Substitutions in a minibinder against a DUF306 domain-containing protein

The target was a DUF306 domain-containing protein.

Target sequence: MKLSSKKLLAALSLPMLMTACASNGDDVKEITAADLQHHNWSLISVDGKAVTAEEGQALPNLEVGEKMTANGNAGCNNFFGQAELKNNQFRIEKMALTMKMCMGESMDVEQAFSQTLSDWSDMTLTKDGLVLKNDAHTLTFKLSDWK

Starting binder sequence: QVIFVFEDEEDYEGYKIIENEEEKEEVKEYLRKLRRLLRALKKLNLLTERVLQYYRFYREKVKRGEMTALEFETMKENVNRVRRYIEKKRKKRQ

Computed backbone of the complex, before any changes:
Amino acid sequence: MKLSSKKLLAALSLPMLMTACASNGDDVKEITAADLQHHNWSLISVDGKAVTAEEGQALPNLEVGEKMTANGNAGCNNFFGQAELKNNQFRIEKMALTMKMCMGESMDVEQAFSQTLSDWSDMTLTKDGLVLKNDAHTLTFKLSDWK
Amino acid sequence: QVIFVFEDEEDYEGYKIIENEEEKEEVKEYLRKLRRLLRALKKLNLLTERVLQYYRFYREKVKRGEMTALEFETMKENVNRVRRYIEKKRKKRQ
């Protein structure tokens, strides 16, 4: 059935949770607030397409601060909000952006950036950068601290 | 959920709601200009959801009579940005 059905095929509702494999202790190292704080990541690709900065412009970026504040540039506009991290998923709650209507590629980048960061996305963190991925977009960042 | 903000939070004169009738009429004229520009963008297949969201923000502010001086200045700048972009795109086709 392509459309939603009011009848579930599995009327024998044994909890499917009872068949869930036990999670492994060595699966994914939990990303902590400390891993994110005081770092800056530059956006290098959206959905596999390289992001380039125009002359005199920095790449879009994400910085996480002491109290899990988040800020940076989303491509066109600057943003600010409160970062949340849960089960290696990341979002910026109450993500606020300024309202410049940049036209062209920077506005397309901003749409992907804000859509991905304003709601939960899967975070993969490495020593060289991070990846944020949801159903719509994959954003790849490179660590770019100035230290 | 994305929240839209305006720069220069220390300029409290910019946070005042526009009450002057002549200026209120100018605000409405600029909203009409912006709508026309968005229609042109749509015909060129250049209209994005983000730009449309910004237009809706201004439309609601005008409808409620809550446009501030800072918001109006930003809207005027945006009308100019979109106009120049459309002109640039039309020149490339010549």

Every structure and binding outcome here was computed, and none was measured.

1. The sequence containing Q1D and E7R was predicted to bind about as tightly as the starting design. Binder loop residue Q1 had only grazed target M95 and S118, and D1 just brushed S118. Binder E7 had rested against target T98, whereas R7 found no lasting partner. Those contacts seemed to count for little, and the starting design was kept.

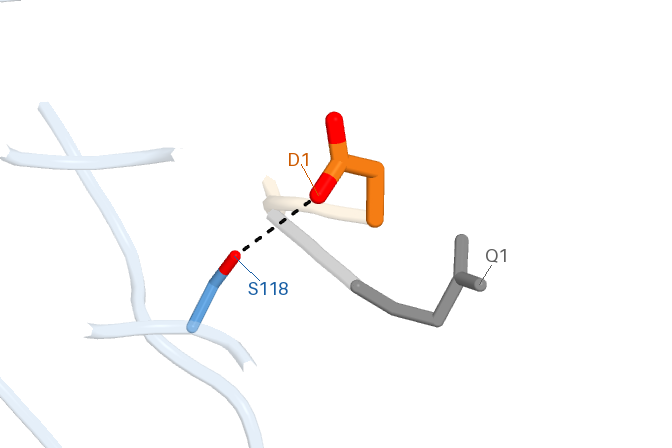
Q1D beside target S118, with the old side chain in gray, the new one in orange and target residues in blue. These views use one predicted model apiece and draw its polar contacts as dashes; the text follows the consensus of the predictions, so the two can differ.

2. For the mutant with Q1H and Y85F, the computed result was parity with the starting design. Binder H1 skimmed target S118, while F85, in the binder's third helix, lay against target M103 and G104 just as the tyrosine had. The ring apparently made that contact without needing its hydroxyl. Neither substitution was retained.

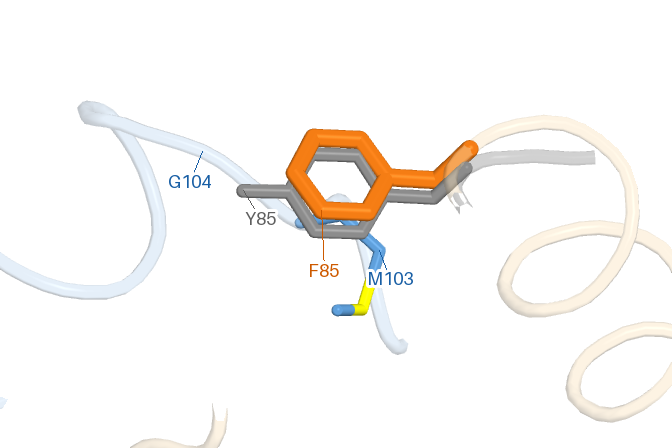
Y85F with target M103 and G104.

3. With T48K made, binding was predicted to be better. The threonine, in a binder loop just before the second helix, had hardly reached target M107 and D108. The lysine lay against target D108 and formed a salt bridge with it. A longer, positively charged side chain probably suited this acidic spot through both reach and charge. This mutant became the best design so far.

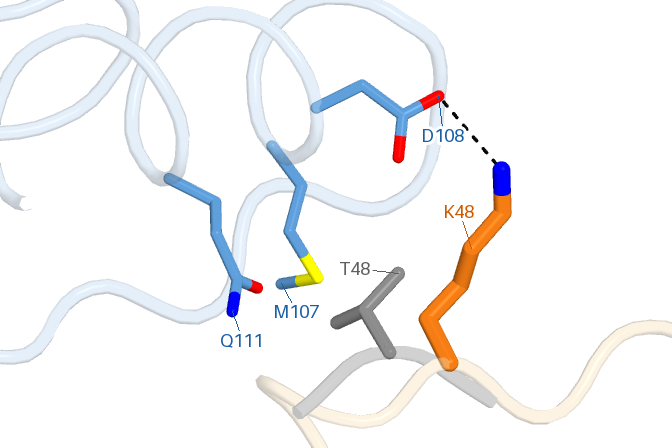
T48K with target M107, D108 and Q111.

4. Carrying N78Y, the binder was modelled as far weaker than the best design so far. N78, in the binder's third helix, had hydrogen-bonded to the backbone of target M99 and M101 while nestling against K100 and M101. The mutant could not be placed reliably on the target. A small amide can satisfy backbone groups at close range, and a tyrosine ring probably could not fit the same way. N78 stayed.

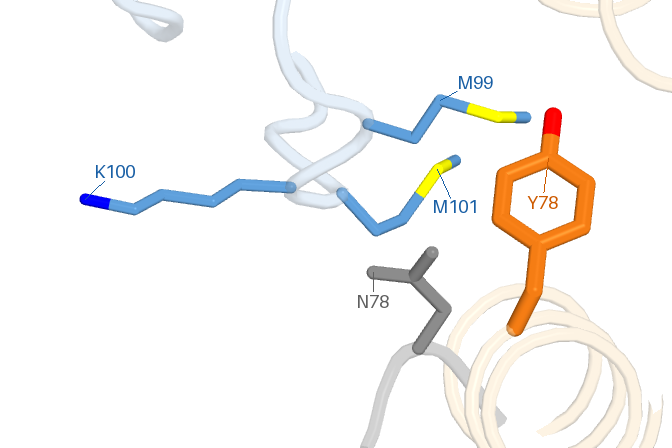
N78Y with target M99, K100 and M101.

5. The next mutant combined Y58I and R81Y; predicted binding was greatly diminished. In the binder's second helix, Y58 had leaned on target M99, but I58 made no stable contact. In the third helix, R81 had lain against target K100, whereas Y81 touched target M101, C102 and M103 and hydrogen-bonded to the M103 backbone. Elsewhere, binder V2 left target L97, and binder Y54 lost its hydrogen bonds to target N77 and E110. Uncovering M99 may have outweighed the new contacts, although neither substitution was tested alone. Both were dropped.

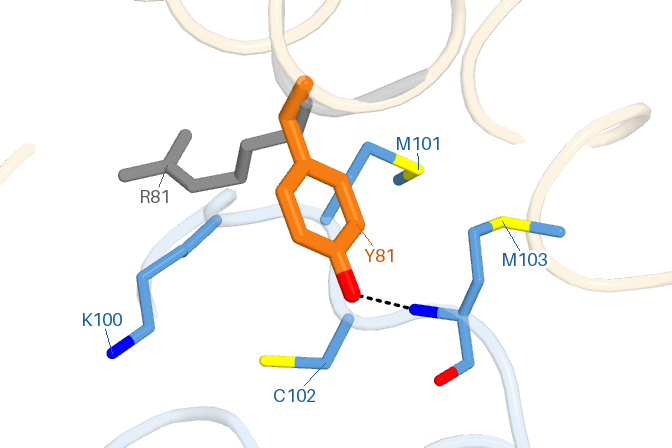
R81Y with target K100, M101, C102 and M103.

6. Carrying F57V, the binder formed a predicted interaction much weaker than that of the best design so far. F57, in the binder's second helix, had pressed against target M99, and with valine there no dependable arrangement of the complex emerged. Aromatic rings pack well around methionine, and valine was probably too short to take over, besides being less comfortable in a helix. F57 was kept.

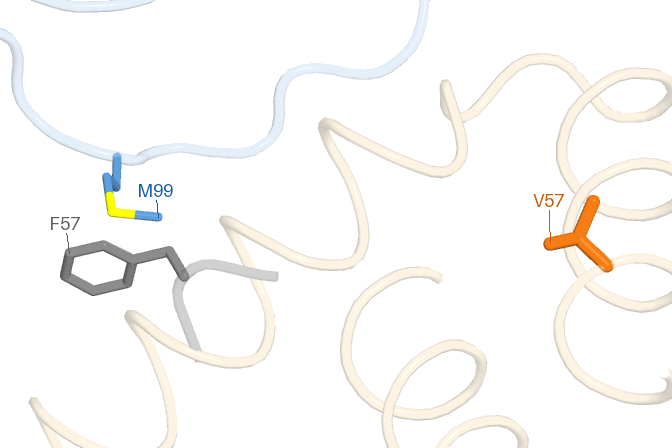
F57V laid onto the earlier design's pose, with target M99.

7. The sequence containing E49R bound with essentially unchanged tightness in the prediction. Neither side chain at this position in the binder's second helix held a contact with the target. Nearby, binder L46 picked up target M107 and Q111, and binder L47 replaced L41 against target M103. Binder K48 lost its salt bridge to target D108, and binder R50 its hydrogen bond to target S114. Gains and losses may have cancelled, and E49R was not carried forward.

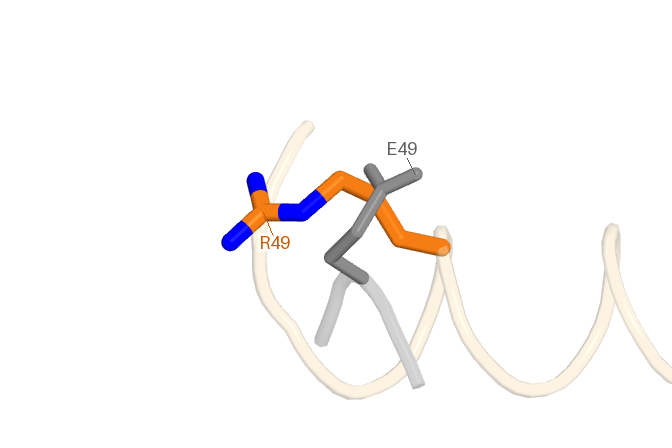
E49R, with no target residue near enough to be drawn.

8. When F4L and F57P were examined together, the result was a large predicted loss relative to the best design so far. Binder F4, in the N-terminal loop, and binder F57 had both contacted target M99, and the mutant had no trustworthy placement. Removing both rings probably stripped cover from that methionine, and proline may also have disrupted the second helix. The blame could not be divided, and both were discarded.

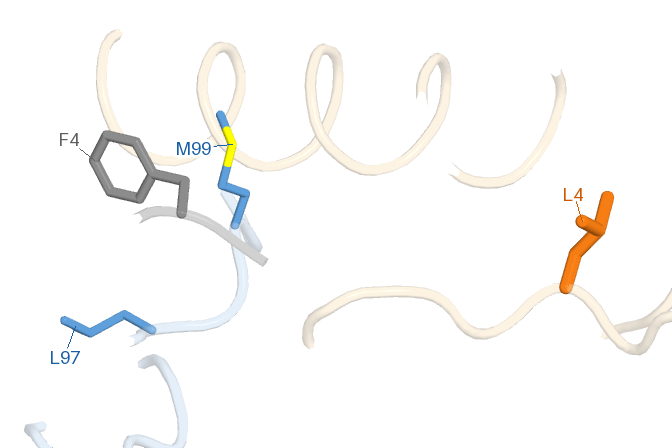
F4L laid onto the earlier design's pose, with target L97 and M99.

9. Once V51Y was made, binding was expected to be better. V51, in the binder's second helix, had sat among target M101, M103 and M107. Tyrosine kept these partners and added a hydrogen bond to the backbone of target C102. Binder K48 also gained contact with target G104 and M107. In exchange, binder L41 and V82 left target M103 and M101 respectively, and binder Y54 lost its bond to target E110. A ring among methionines, tipped with a hydroxyl that could reach the backbone, plausibly paid for those losses. V51Y joined T48K in the best design so far.

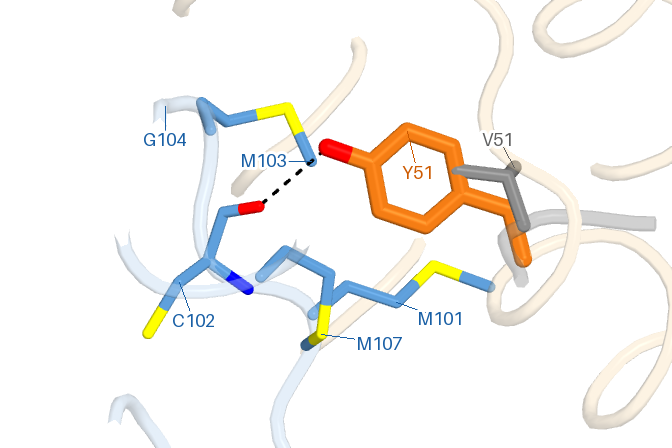
V51Y with target M101, C102, M103, G104 and M107.

10. Carrying Y54R and Y58A, the binder was predicted to be much weaker than the best design so far. In its second helix, Y54 had contacted target M99 and M101 and hydrogen-bonded to target N77, while Y58 had also touched M99. No reliable complex was obtained for the mutant. Placing a charge beside the methionines, cutting a ring back to a methyl group, or both, probably spoiled the hydrophobic surface. Neither was kept.

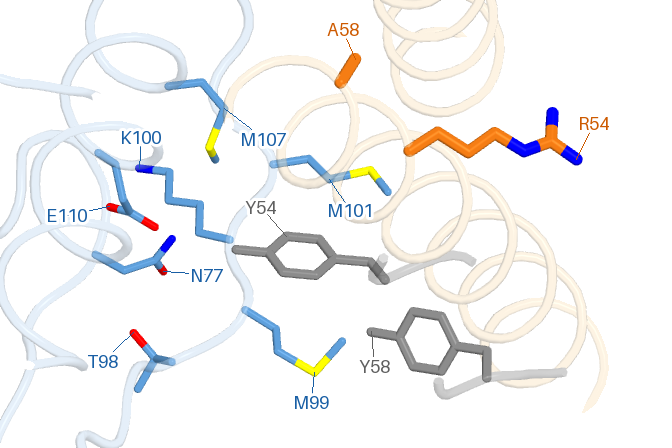
Y54R and Y58A laid onto the earlier design's pose, with target residues including N77, M99 and M101.

11. In the mutant with R50S and F57W, computed binding was diminished. R50, in the binder's second helix, had made a salt bridge with target E110 and hydrogen bonds to target Q111 and S114, as well as touching M107. Serine kept only the M107 contact. Binder W57 still met target M99, binder Y51 gained a bond to the target G104 backbone, and binder K48 slipped off target M107. Losing the arginine's polar network was the likelier cause, though the bulkier tryptophan could have contributed. Both were set aside.

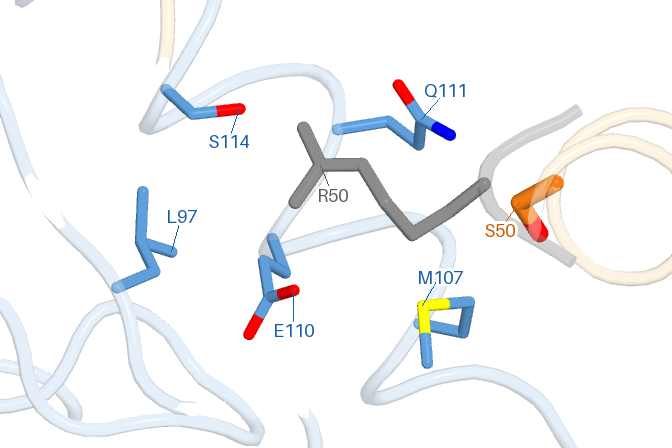
R50S with target L97, M107, E110, Q111 and S114.

12. With I3T and R81D, the modelled interaction was weaker than that of the best design so far. Binder loop residue T3 kept the backbone hydrogen bonds to target M95 and L97 and the contact with A96, but lost the isoleucine's contact with target K94. Binder D81 formed no salt bridge with target K100, where the arginine had rested, and only grazed target M103. A more polar residue at position 3 or a negative charge at 81 might have been responsible, but the contacts did not settle which. Neither was retained.

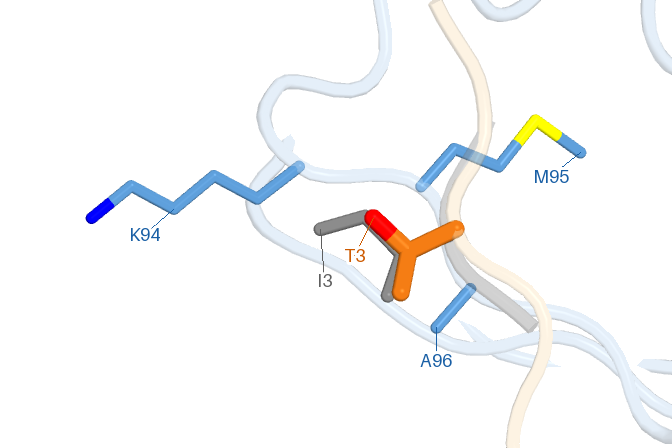
I3T with target K94, M95 and A96.

13. The sequence containing R81T was predicted to bind about as tightly as the best design so far. Binder R81 had lain against target K100 despite their shared positive charge, while threonine made only glancing contact with target M101 and M103. Relief from repulsion may have offset the lost packing. This suggested that leaving K100 was not, by itself, what had hurt the previous mutant. R81 remained.

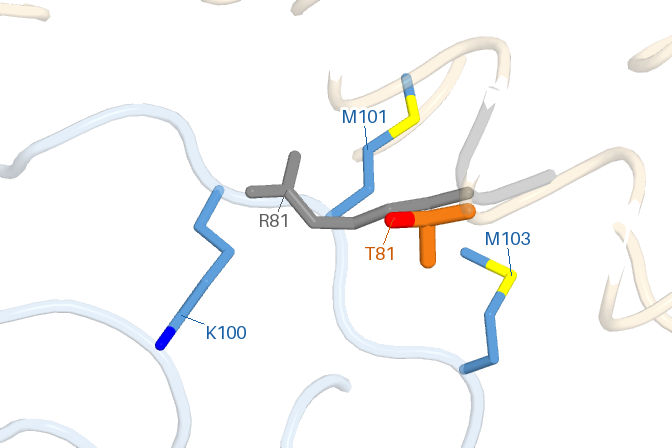
R81T with target K100, M101 and M103.

14. For Q1G together with I3V, the predicted result was parity with the best design so far. Binder G1 traded a faint touch on target S118 for a backbone hydrogen bond with target M95. Binder V3 lost target K94 but kept A96 and the backbone bonds to M95 and L97. Such strand-like pairing uses the main chain, which may explain why a smaller hydrophobic side chain was tolerated. The pair was not carried forward.

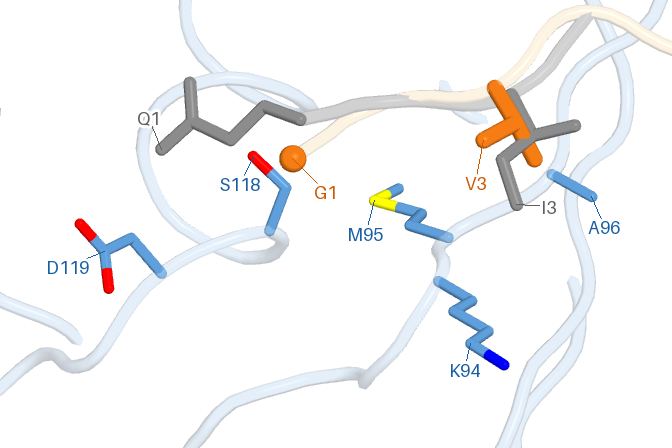
I3V and Q1G with target K94, M95, A96, S118 and D119.

15. With K91R made, binding was expected to be comparable. Neither lysine nor arginine, near the end of the binder's third helix, engaged the target consistently, so this charge-preserving swap presumably had little to act on. The best design so far was unchanged.

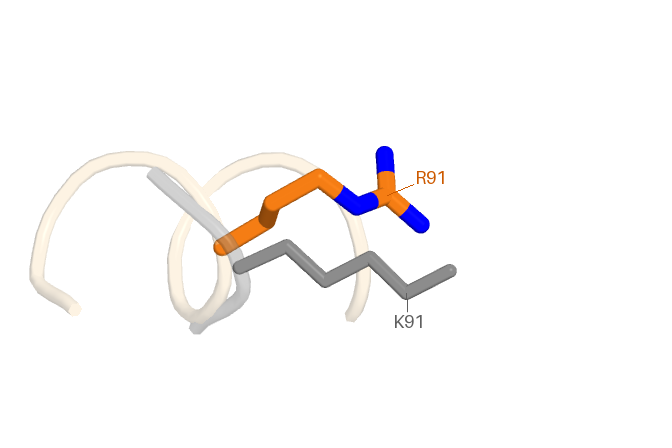
K91R, with no target residue close enough to appear.

16. Carrying I3M and N78W, the binder was computed to be far weaker than the best design so far. Binder M3 reproduced the isoleucine's contacts. Binder W78 still touched target M101, but the asparagine's hydrogen bonds to the M99 and M101 backbone were gone. Binder Y54 and R81 gained bonds to the backbone of target K100 and M101 respectively, while binder V5 left target A96 and binder L34 left target M101. Given the result for N78Y, a bulky ring at position 78 was the main suspect, although N78W was not isolated. Both substitutions were rejected.

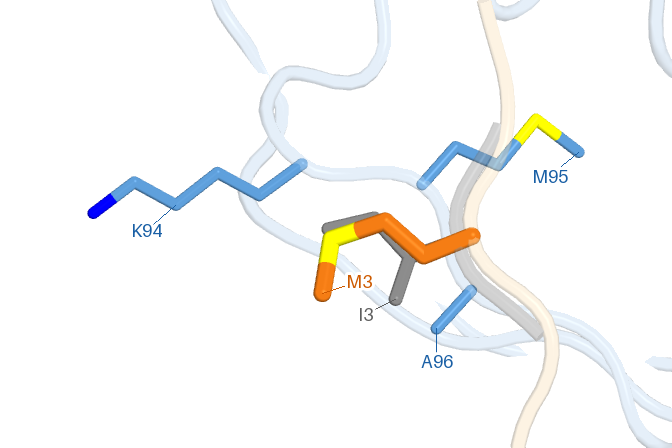
I3M with target K94, M95 and A96.

17. This mutant carried F4M; its predicted binding was diminished. Binder M4 still contacted target M99, but its loop neighbours V2 and F6 came away from target L97 and M99 respectively. Binder R50 lost its hydrogen bond to target Q111, and binder Y54 regained one to target E110. The rigid ring may have seated the N-terminal loop better than a flexible methionine could. F4 stayed.

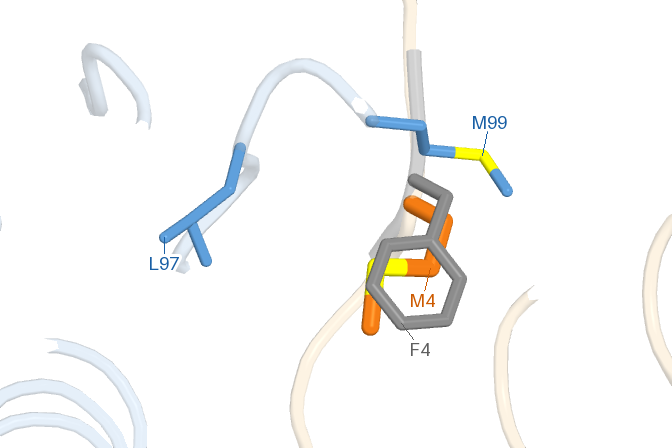
F4M with target L97 and M99.

18. Carrying F6D and Y54I, the binder formed a predicted interaction stronger than that of the best design so far. Binder loop residue F6 had rested on target M99, whereas D6 only brushed T98 and M99. Binder I54 kept the tyrosine's contacts with target M99 and M101 but gave up its hydrogen bond to target N77. The contacts did not explain the gain. A compact hydrophobic residue may have fitted the methionines better, but neither substitution could be credited alone. Both were kept.

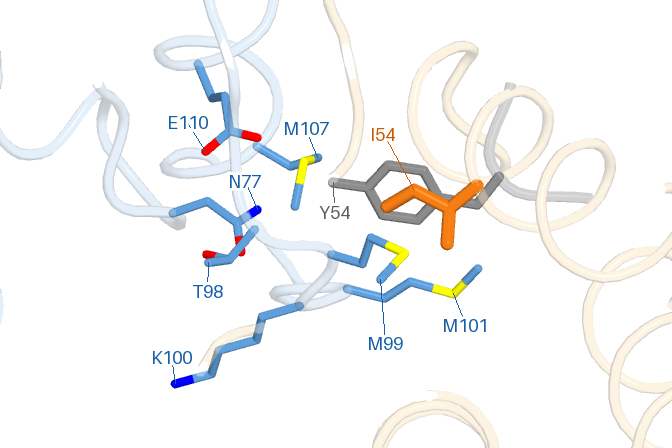
Y54I with target residues including N77, M99 and M101.

That last mutant was the best design overall. It carried F6D, T48K, V51Y and Y54I, and was predicted to bind far better than the starting design, with a confidently modelled interface.

Final binder sequence: QVIFVDEDEEDYEGYKIIENEEEKEEVKEYLRKLRRLLRALKKLNLLKERYLQIYRFYREKVKRGEMTALEFETMKENVNRVRRYIEKKRKKRQ

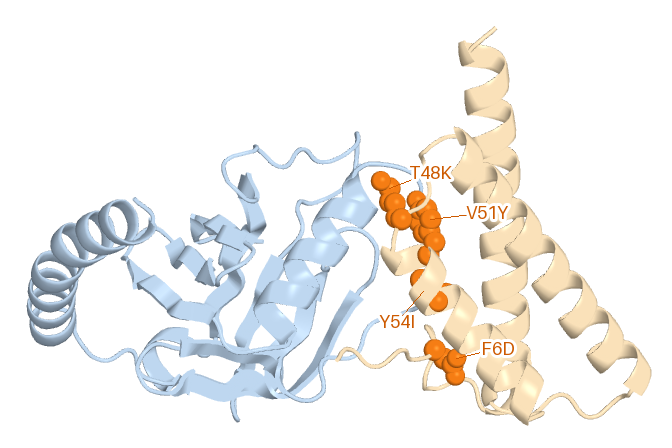
The whole final complex, with the target in pale blue, the binder in pale orange and the side chains that differ from the start as orange spheres.

Overall, the predictions favored a binder that wrapped the target's methionine-rich loop in hydrophobic side chains while hydrogen-bonding to its backbone. Around target M99, that meant aromatic rings at binder positions 4, 57 and probably 58, plus a hydrophobic residue at 54, where isoleucine served. Binder position 51 did better with tyrosine, which lay among target M101, M103 and M107 and reached the C102 backbone. Binder position 78 favored the small amide of asparagine, bonded to the backbone of target M99 and M101.

On one side of this core, the predictions favored long, positive side chains at binder positions 48 and probably 50, facing target D108 and E110. On the other, binder I3 and V5 paired backbone to backbone with the target stretch from M95 to L97. Binder positions 1, 7, 49, 85 and 91 tolerated the substitutions tried, position 81 accepted threonine, and position 6 did not need its ring.

The changes to avoid, by these predictions, were bulky rings at binder position 78 and loss of the rings at 4 or 57. On the less certain evidence of paired substitutions, they also disfavored shrinking binder Y58 or R50, placing arginine at 54, and combining threonine at 3 with aspartate at 81.